The binder covers a patch of β-strands, together with nearby loops and the N-terminus, on a DUF6916 family protein from Gammaproteobacteria (the sequence may be just one domain of it). The patch mixes aromatic and aliphatic side chains with polar groups and exposed backbone. Every structure and every effect on binding described here is computed rather than measured.

Target sequence: MAELPTHAAFESQLNNTFEVQYDPEKPPEILTLKHISEISSIGGGFAGYGMTFVAPLAEGYLMQKQWPMKNDTLGEFSLFLVPGGPKEDSFEYNATLTFKQS

Starting design, a 92-residue minibinder: DIKEIIEKADKRIIDFIEKFEKENPDEDDGEIKYIRIRIGYKLPEGQIPSFDASIGFQIVFPSKSKKLIEELRELLKEIEKENPELDVEIEV

Backbone model:
């Protein structure tokens, strides 16, 4: 499995788009990175941070899953997305990463 | 409730890895493997995601230990048995 982009890499793409190809016969879902938290230490040499992606409201949503994603700058990677639900103008997805700092 | 269960599972896994590494500092099977553990709530069929119930995380770290990977698989099976509402996966 390829490594995930770093926190700094994701932060560089704040307000930029990520494609999720959920169905090879359909256009990809377009997510925008709207929030990325600072890194917090968790203990045991681990740290974590969270991200919020948004998509336009639609009839469906991406189920909770590790999805293949593509960003023009960061390339291809897989990220576990948890659907957070609809808001007035958008549907939110959360990604919470815990990683080892060593 | 679900948040507490998931947070406890997160801590349990991290503590397990820390303890393993302290007890087995020289484990090296030659190749680094990047381990991903995913824990999330199984949304019952027909329910719509909500912010209060939308909790999940992934743990990503490198390891050179096949033994750790095998022990993590057993720990994750135990967590799933104890918490049938969770979906727990490991990818190496």
């Amino acid at each position: 499995m390829a490594e995930l982009p770093t926190h700094a890499a994701f932060e560089s793409q704040l307000n930029n788009t990520f494609e999720v190809q959920y169905d090879p016969e359909k256009p990809p879902e377009i997510l925008t990175l709207k929030h990325i938290s600072e890194i917090s230490s968790i203990g045991g040499g681990f740290a974590g941070y969270g991200m919020t992606f948004v998509a336009p409201l639609a009839e469906g949503y991406l189920m909770q899953k590790q999805w293949p994603m593509k960003n023009d700058t960061l390339g291809e990677f897989s990220l576990f997305l948890v659907p957070g639900g609809p808001k007035e103008d958008s549907f939110e997805y959360n990604a919470t990463l815990t990683f080892k700092q060593s | 409730d679900i948040k507490e269960i998931i947070e406890k599972a997160d801590k349990r896994i991290i503590d397990f890895i820390e303890k393993f590494e302290k007890e087995n500092p020289d484990e090296d099977d030659g190749e680094i493997k990047y381990i991903r553990i995913r824990i999330g709530y199984k949304l019952p069929e027909g329910q719509i995601p909500s912010f209060d119930a939308s909790i999940g995380f992934q743990i990503v770290f490198p390891s050179k230990s096949k033994k750790l990977i095998e022990e993590l698989r057993e720990l994750l099976k135990e967590i799933e048995k104890e918490n049938p509402e969770l979906d727990v996966e490991i990818e190496v």

The binder's second strand pairs with the target's backbone at Thr96 and Thr98, while its first helix lies over the target's Gly44 and Phe46. Its first strand runs past the target's N-terminus, Gln66 and Phe80, and the following loop reaches the target's Tyr61, Pro83 and Gly84. All mutations are in the binder, and each trial is made from, and compared with, the best design so far.

## Trial 1: position 32

Mutating Ile32 to Glu is expected to help, and the variant becomes the best design so far. Neither side chain keeps a lasting contact with the target from this loop position, so the contacts don't explain the gain. A charged residue may simply suit a solvent-facing site better than a hydrophobic one.

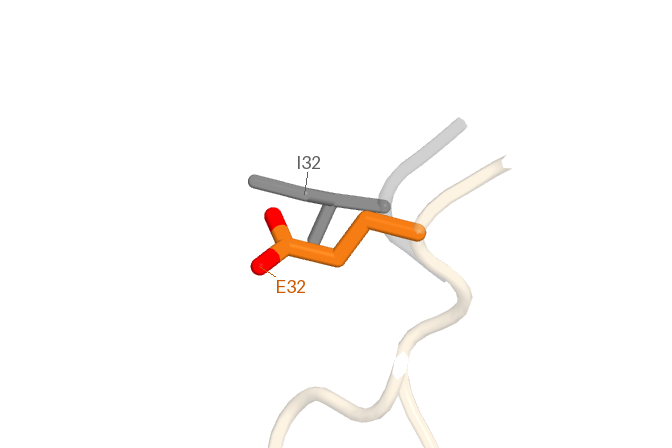
Ile32 to Glu, with the old side chain gray and the new one orange; target residues, blue in the close-ups, are too distant to appear here. In every panel, a dashed line is a polar contact in that particular model; the description keeps to bonds found in a majority of the models.

## Trial 2: positions 14, 41 and 60

With Ile14 to Met, Tyr41 to Trp and Val60 to Ile, the design ranks far lower and is dropped. Met14 reaches the target's Ile42 as well as Phe46, Trp41 makes a backbone hydrogen bond to the target's Gln64, and Ile60 adds contact with the target's Leu4 and Leu97. However, the binder's Phe61 comes away from Phe46. The extra bulk may disturb the fit, though no single mutation can be blamed.

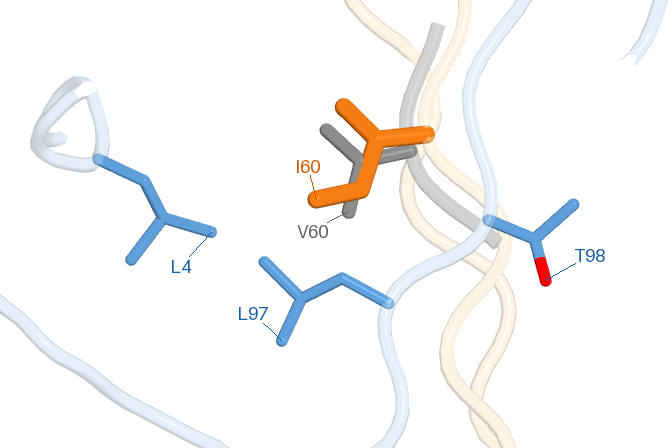
Val60 to Ile, beside the target's Leu4, Leu97 and Thr98.

## Trial 3: position 38

Arg38 to Leu leaves the ranking about the same and is not kept. Leucine still lies against the target's Gln66 and Phe80 but cannot make arginine's hydrogen bond to Gln66. The binder's Gln58 gains a bond to the backbone of Phe80. Arginine's polar tip therefore seems dispensable.

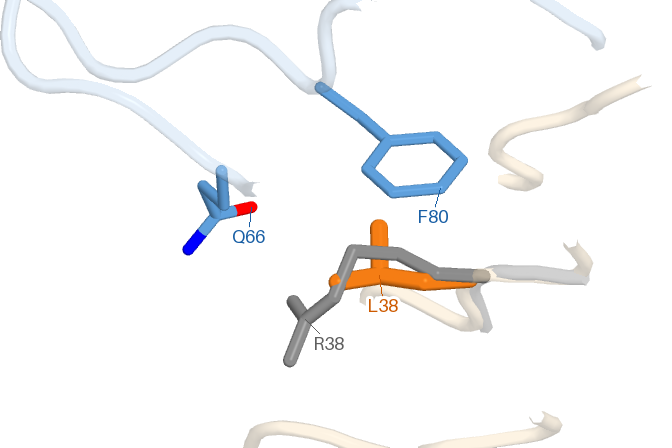
Arg38 to Leu, with the target's Gln66 and Phe80.

## Trial 4: positions 50, 57 and 59

Ser50 to Ala, Phe57 to Glu and Ile59 to His make the design far less likely to bind, by the model, and are discarded. The variant cannot be placed reliably on the target. Previously Ser50 only grazed the target's Gly84 and Gly85, whereas Phe57 covered its Thr96 and Ile59 its Phe46 and Thr98. Putting polar groups at these hydrophobic sites on the pairing strand is a plausible cause.

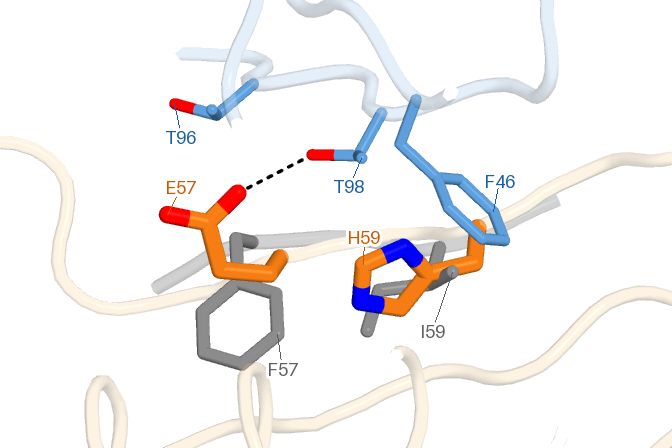
Ile59 to His and Phe57 to Glu, near the target's Phe46, Thr96 and Thr98.

## Trial 5: position 56

On changing Gly56 to Phe, the modelled interface deteriorates sharply, so glycine stays. Glycine only skimmed the target's Val82 and Thr96. The new ring presses against the target's Phe80, Val82, Asn94 and Ala95, but the binder's Phe51 loses its backbone hydrogen bond with the target's Gly84. The loop probably needs glycine's small size or backbone freedom to settle into place.

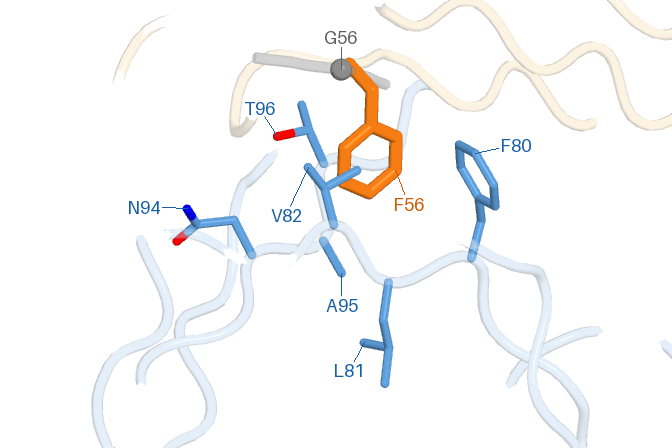
Gly56 to Phe, among the target's Phe80, Val82, Asn94 and Ala95.

## Trial 6: positions 14, 18 and 48

Together, Ile14 to Phe, Glu18 to Leu and Ile48 to Leu are predicted to weaken binding and are not adopted. Phe14 adds contact with the target's Ile42 and Leu18 with its Phe46, while residue 48 stays marginal. The binder's Phe51 gains the target's Pro86, but its Ile59 loses Phe46. The altered helix may be crowding the strand away from that ring.

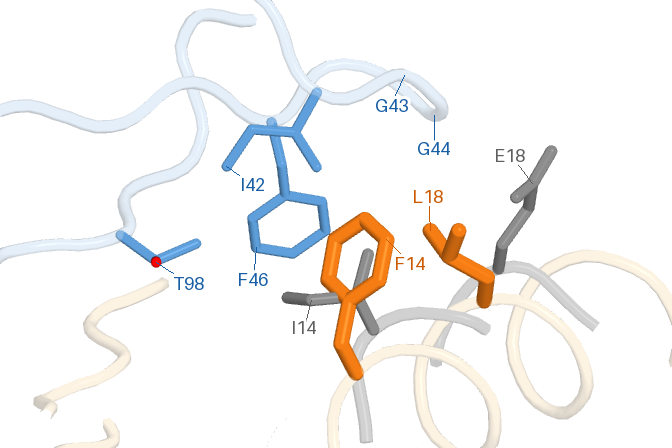
Ile14 to Phe and Glu18 to Leu, facing the target's Ile42, Gly44 and Phe46.

## Trial 7: positions 38, 41 and 57

The modelled interface improves with Arg38 to Pro, Tyr41 to Arg and Phe57 to Ile, and all are carried forward alongside Glu32. Pro38 leaves the target's Gln66 but stays on its Phe80, Arg41 makes a backbone hydrogen bond to its Gln64, and Ile57 still covers its Thr96.

On the helix, the binder's Asp10 now hydrogen-bonds to the target's Thr98, and Ile14 reaches the target's Ile42. The binder's Arg36 gives up the target's Leu4 and its bond to Gln66, and the binder's Pro49 leaves Pro83. A smaller, strand-favoring residue at 57 might let the helix sit closer, but the credit belongs to the set.

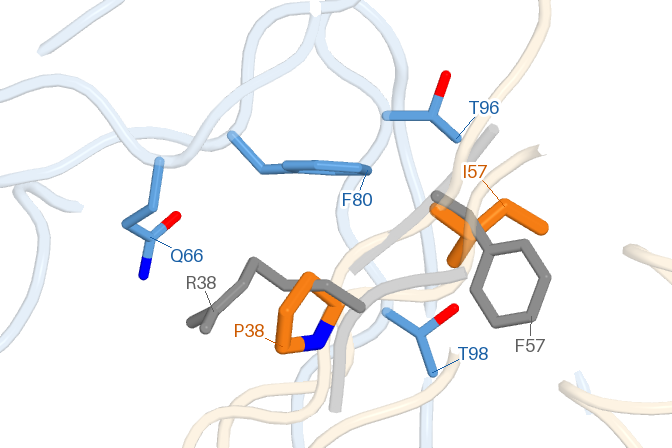
Phe57 to Ile and Arg38 to Pro, with the target's Gln66, Phe80, Thr96 and Thr98.

## Trial 8: positions 18, 38 and 39

Glu18 to Gln, Pro38 to Ile and Ile39 to Val make little predicted difference and are left behind. Gln18 rests on the target's Gly44 as glutamate did, Ile38 touches the target's Gln66 as well as Phe80, and Val39 stays at the fringe of Phe80. Small gains and losses elsewhere appear to cancel.

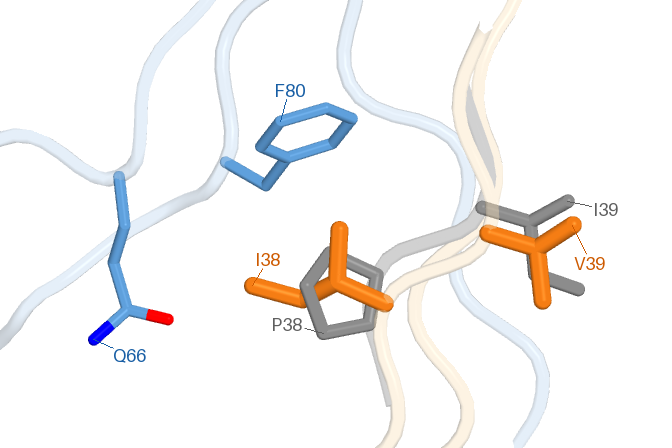
Pro38 to Ile and Ile39 to Val, near the target's Gln66 and Phe80.

## Trial 9: position 41

Changing Arg41 to Met is expected neither to help nor to hurt, and arginine remains. Both residues hydrogen-bond to the target's Gln64 through their own backbone, which suggests that the positive charge contributes little.

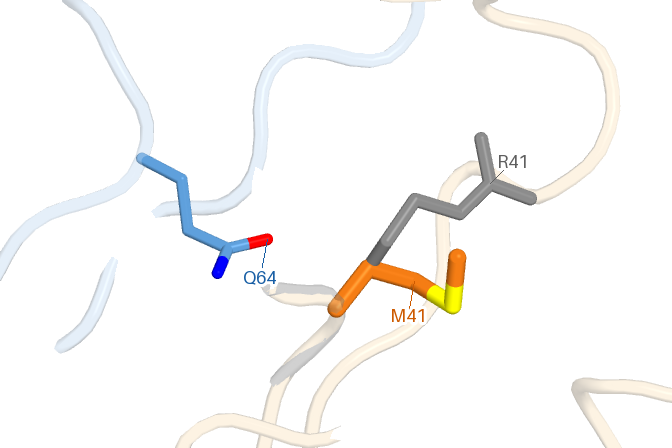
Arg41 to Met, next to the target's Gln64.

## Trial 10: position 18

With Glu18 to Asp, the ranking holds about level, so the design keeps glutamate. The shorter acid still lies against the target's Gly44. That glycine offers only backbone, and the exact reach of the binder's side chain seems unimportant.

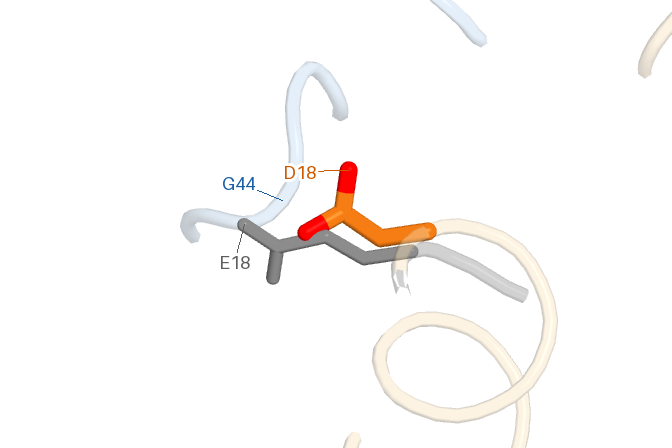
Glu18 to Asp, against the target's Gly44.

## Trial 11: position 36

Arg36 to Thr leaves predicted binding essentially unchanged and is not taken up. Arginine's hydrogen bonds to the backbone of the target's Ala2 and Ser78 vanish, and threonine merely brushes the target's Met1 and Gln66. There may be compensation, since the binder's Gln58 now bonds to the Ser78 backbone and its Tyr34 to the target's Glu3.

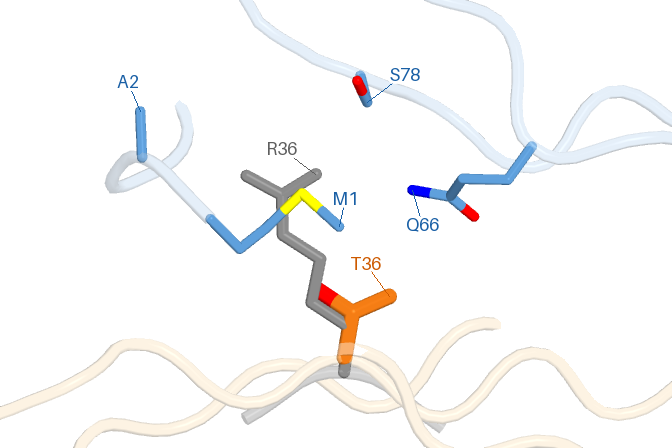
Arg36 to Thr, with the target's Met1, Ala2, Gln66 and Ser78.

## Trial 12: positions 11, 34 and 38

After Lys11 to Tyr, Tyr34 to Trp and Pro38 to Phe, the design is about as likely to bind, by the model, and none is retained. Tyr11 leans more fully on the target's Ile42, and Phe38 spans its Gln66 and Phe80. Trp34 stays on the target's Glu3 but lacks tyrosine's bond to the Leu4 backbone. The binder's Val60 also loses the target's Phe99 and Lys100, perhaps offsetting the added aromatic surface.

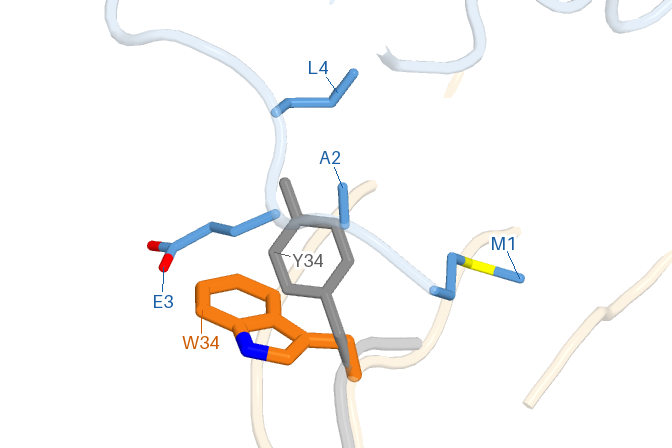
Tyr34 to Trp, beside the target's Met1, Ala2, Glu3 and Leu4.

## Trial 13: position 58

Gln58 to Val ranks about equally and is set aside. The side-chain hydrogen bond to the target's Gln66 goes, but valine preserves the contact with the target's Phe80 and Leu97 and the backbone pairing with Thr96 and Thr98. Those shared features are probably what matters here.

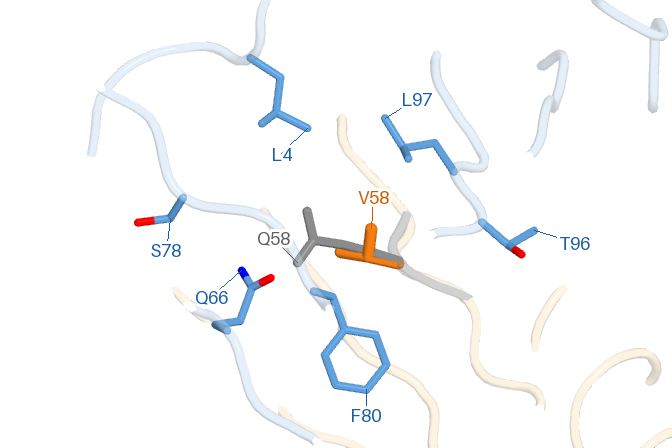
Gln58 to Val, among the target's Gln66, Phe80, Thr96 and Leu97.

## Trial 14: positions 39, 43 and 57

The combination of Ile39 to Thr, Leu43 to Phe and Ile57 to Met is expected to hurt and goes no further. Thr39 remains peripheral, Phe43 settles against the target's Gln64, and Met57 extends beyond the target's Thr96 to Thr98. Meanwhile the binder's Asp10 loses Thr98, and its Ile14 loses the target's Ile42. The longer methionine may displace the helix, although it is not tested alone.

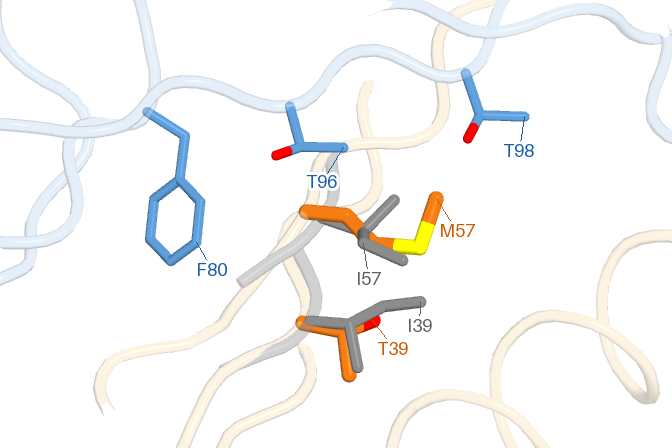
Ile57 to Met and Ile39 to Thr, with the target's Phe80, Thr96 and Thr98.

## Trial 15: positions 18, 34 and 38

The modelled interface holds steady under Glu18 to Asp, Tyr34 to Asn and Pro38 to Gly, and the best design so far stands. Asp18 keeps the target's Gly44, and Asn34 keeps its Glu3 without bonding to Leu4. Gly38 scarcely reaches the target's Gln66 and Phe80, so a side chain at 38 looks optional, at least in this company.

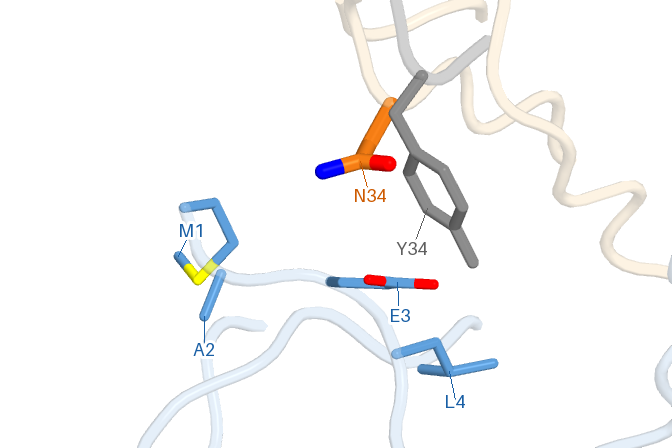
Tyr34 to Asn, near the target's Met1, Ala2, Glu3 and Leu4.

## Trial 16: position 34

Tyr34 to Arg has no clear effect on predicted binding, and tyrosine is retained. Arginine trades the hydrogen bond to the target's Leu4 backbone for a salt bridge with its Glu3. An ion pair at a chain end is probably well solvated, which could explain the even exchange.

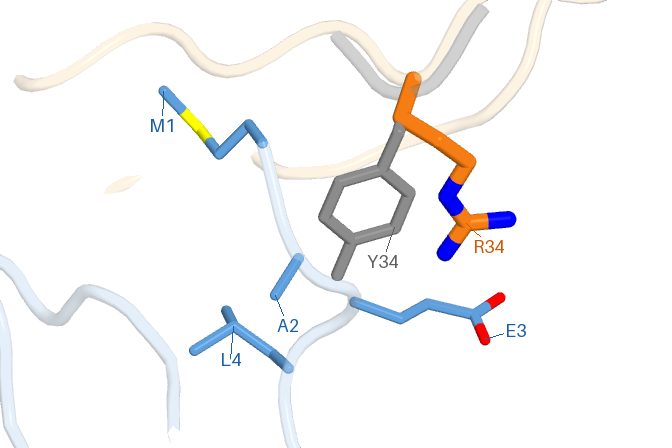
Tyr34 to Arg, alongside the target's Glu3 and Leu4.

## Trial 17: positions 39, 51 and 56

Ile39 to Trp, Phe51 to Leu and Gly56 to His are predicted to weaken binding greatly and are rejected. Phe51 nestled among the target's Tyr61, Pro83 to Pro86 and Phe91, whereas leucine keeps only Gly84. Trp39 finds no lasting contact. His56 bonds to the target's Gln64 and meets its Phe80 and Val82, but the binder's helix loses the target's Thr98 and Ile42. Removing the ring at 51 and filling position 56 could both contribute.

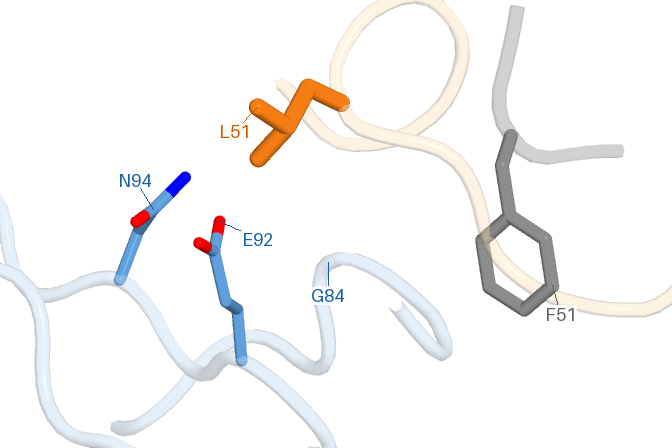
Phe51 to Leu, with the old binder laid onto the new pose, near the target's Gly84, Glu92 and Asn94.

## Trial 18: positions 14, 56 and 61

A design with Ile14 to Trp, Gly56 to Phe and Phe61 to Ile ranks far lower and is abandoned. No trustworthy complex emerges, so its contacts are unknown. Beforehand, the binder's Ile14 and Phe61 both lay on the target's Phe46, and Gly56 sat lightly by its Val82. Phe56 was very costly alone in trial 5 and may be enough to explain this result.

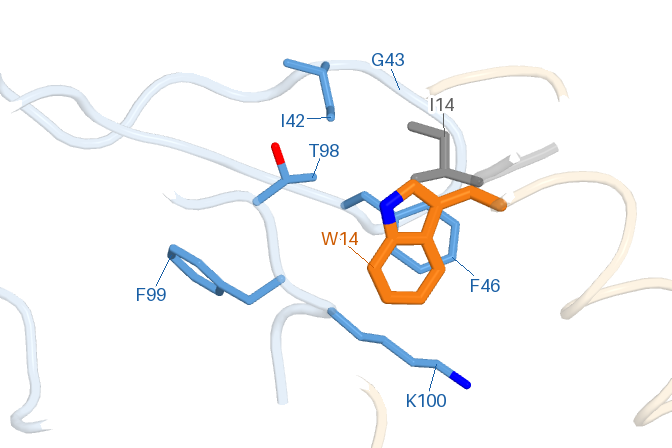
Ile14 to Trp, near the target's Ile42, Phe46 and Thr98.

## Trial 19: position 54

For Ser54 to Gly, the prediction hardly moves, and serine stays. Its hydrogen bond to the backbone of the target's Pro83 gives way to one from glycine's backbone to the target's Asn94. The loop apparently accepts either arrangement.

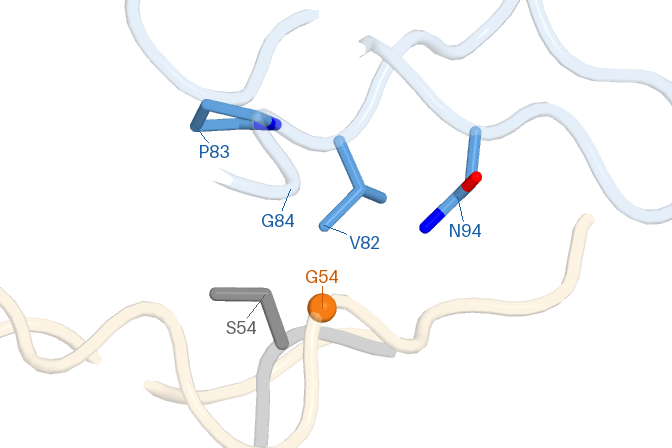
Ser54 to Gly, with the target's Val82, Pro83, Gly84 and Asn94.

## What this target wants from a binder

The best design overall comes from trial 7 and carries Ile32 to Glu, Arg38 to Pro, Tyr41 to Arg and Phe57 to Ile. It ranks far higher than the start, and its interface is predicted with confidence.

Final design: DIKEIIEKADKRIIDFIEKFEKENPDEDDGEEKYIRIPIGRKLPEGQIPSFDASIGIQIVFPSKSKKLIEELRELLKEIEKENPELDVEIEV

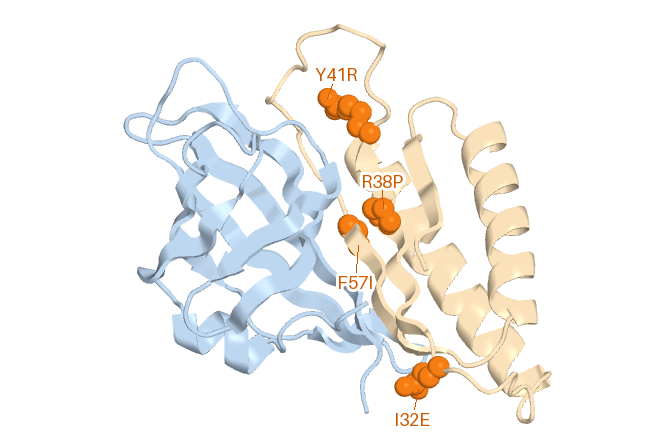
The final complex, with the target pale blue, the binder pale orange and side chains that differ from the start as orange spheres.

The predictions favor a binder strand at 57 to 61 that pairs with the backbone of the target's Thr96, Thr98 and Lys100. They favor hydrophobic side chains along it, with Ile at 57 and 59, Val at 60 and Phe at 61, while Gln or Val serves at 58. On the helix, Ile14 and Ile17 cover the target's Phe46, with Asp10 bonding to its Thr98 and Glu21 forming a salt bridge to its Lys100. In the loop, the favored arrangement sets the ring of Phe51 against the target's Pro83 to Pro86 and keeps glycine at 56. Most of these preferences rest on contacts or grouped mutations, and Asp10, Ile17 and Glu21 are never varied.

Away from the target, the model prefers Glu to Ile at binder position 32. It tolerates the single changes tried at 18, 34, 36, 38, 41 and 54, so their individual side-chain hydrogen bonds and charges seem negotiable. The clearest thing to avoid is a large side chain at 56. More tentatively, the predictions argue against extra bulk at 14, polar residues at 57 and 59, and loss of the ring at 51. Added contact is a poor guide on this surface, since several larger side chains touch more of the target in designs that rank lower.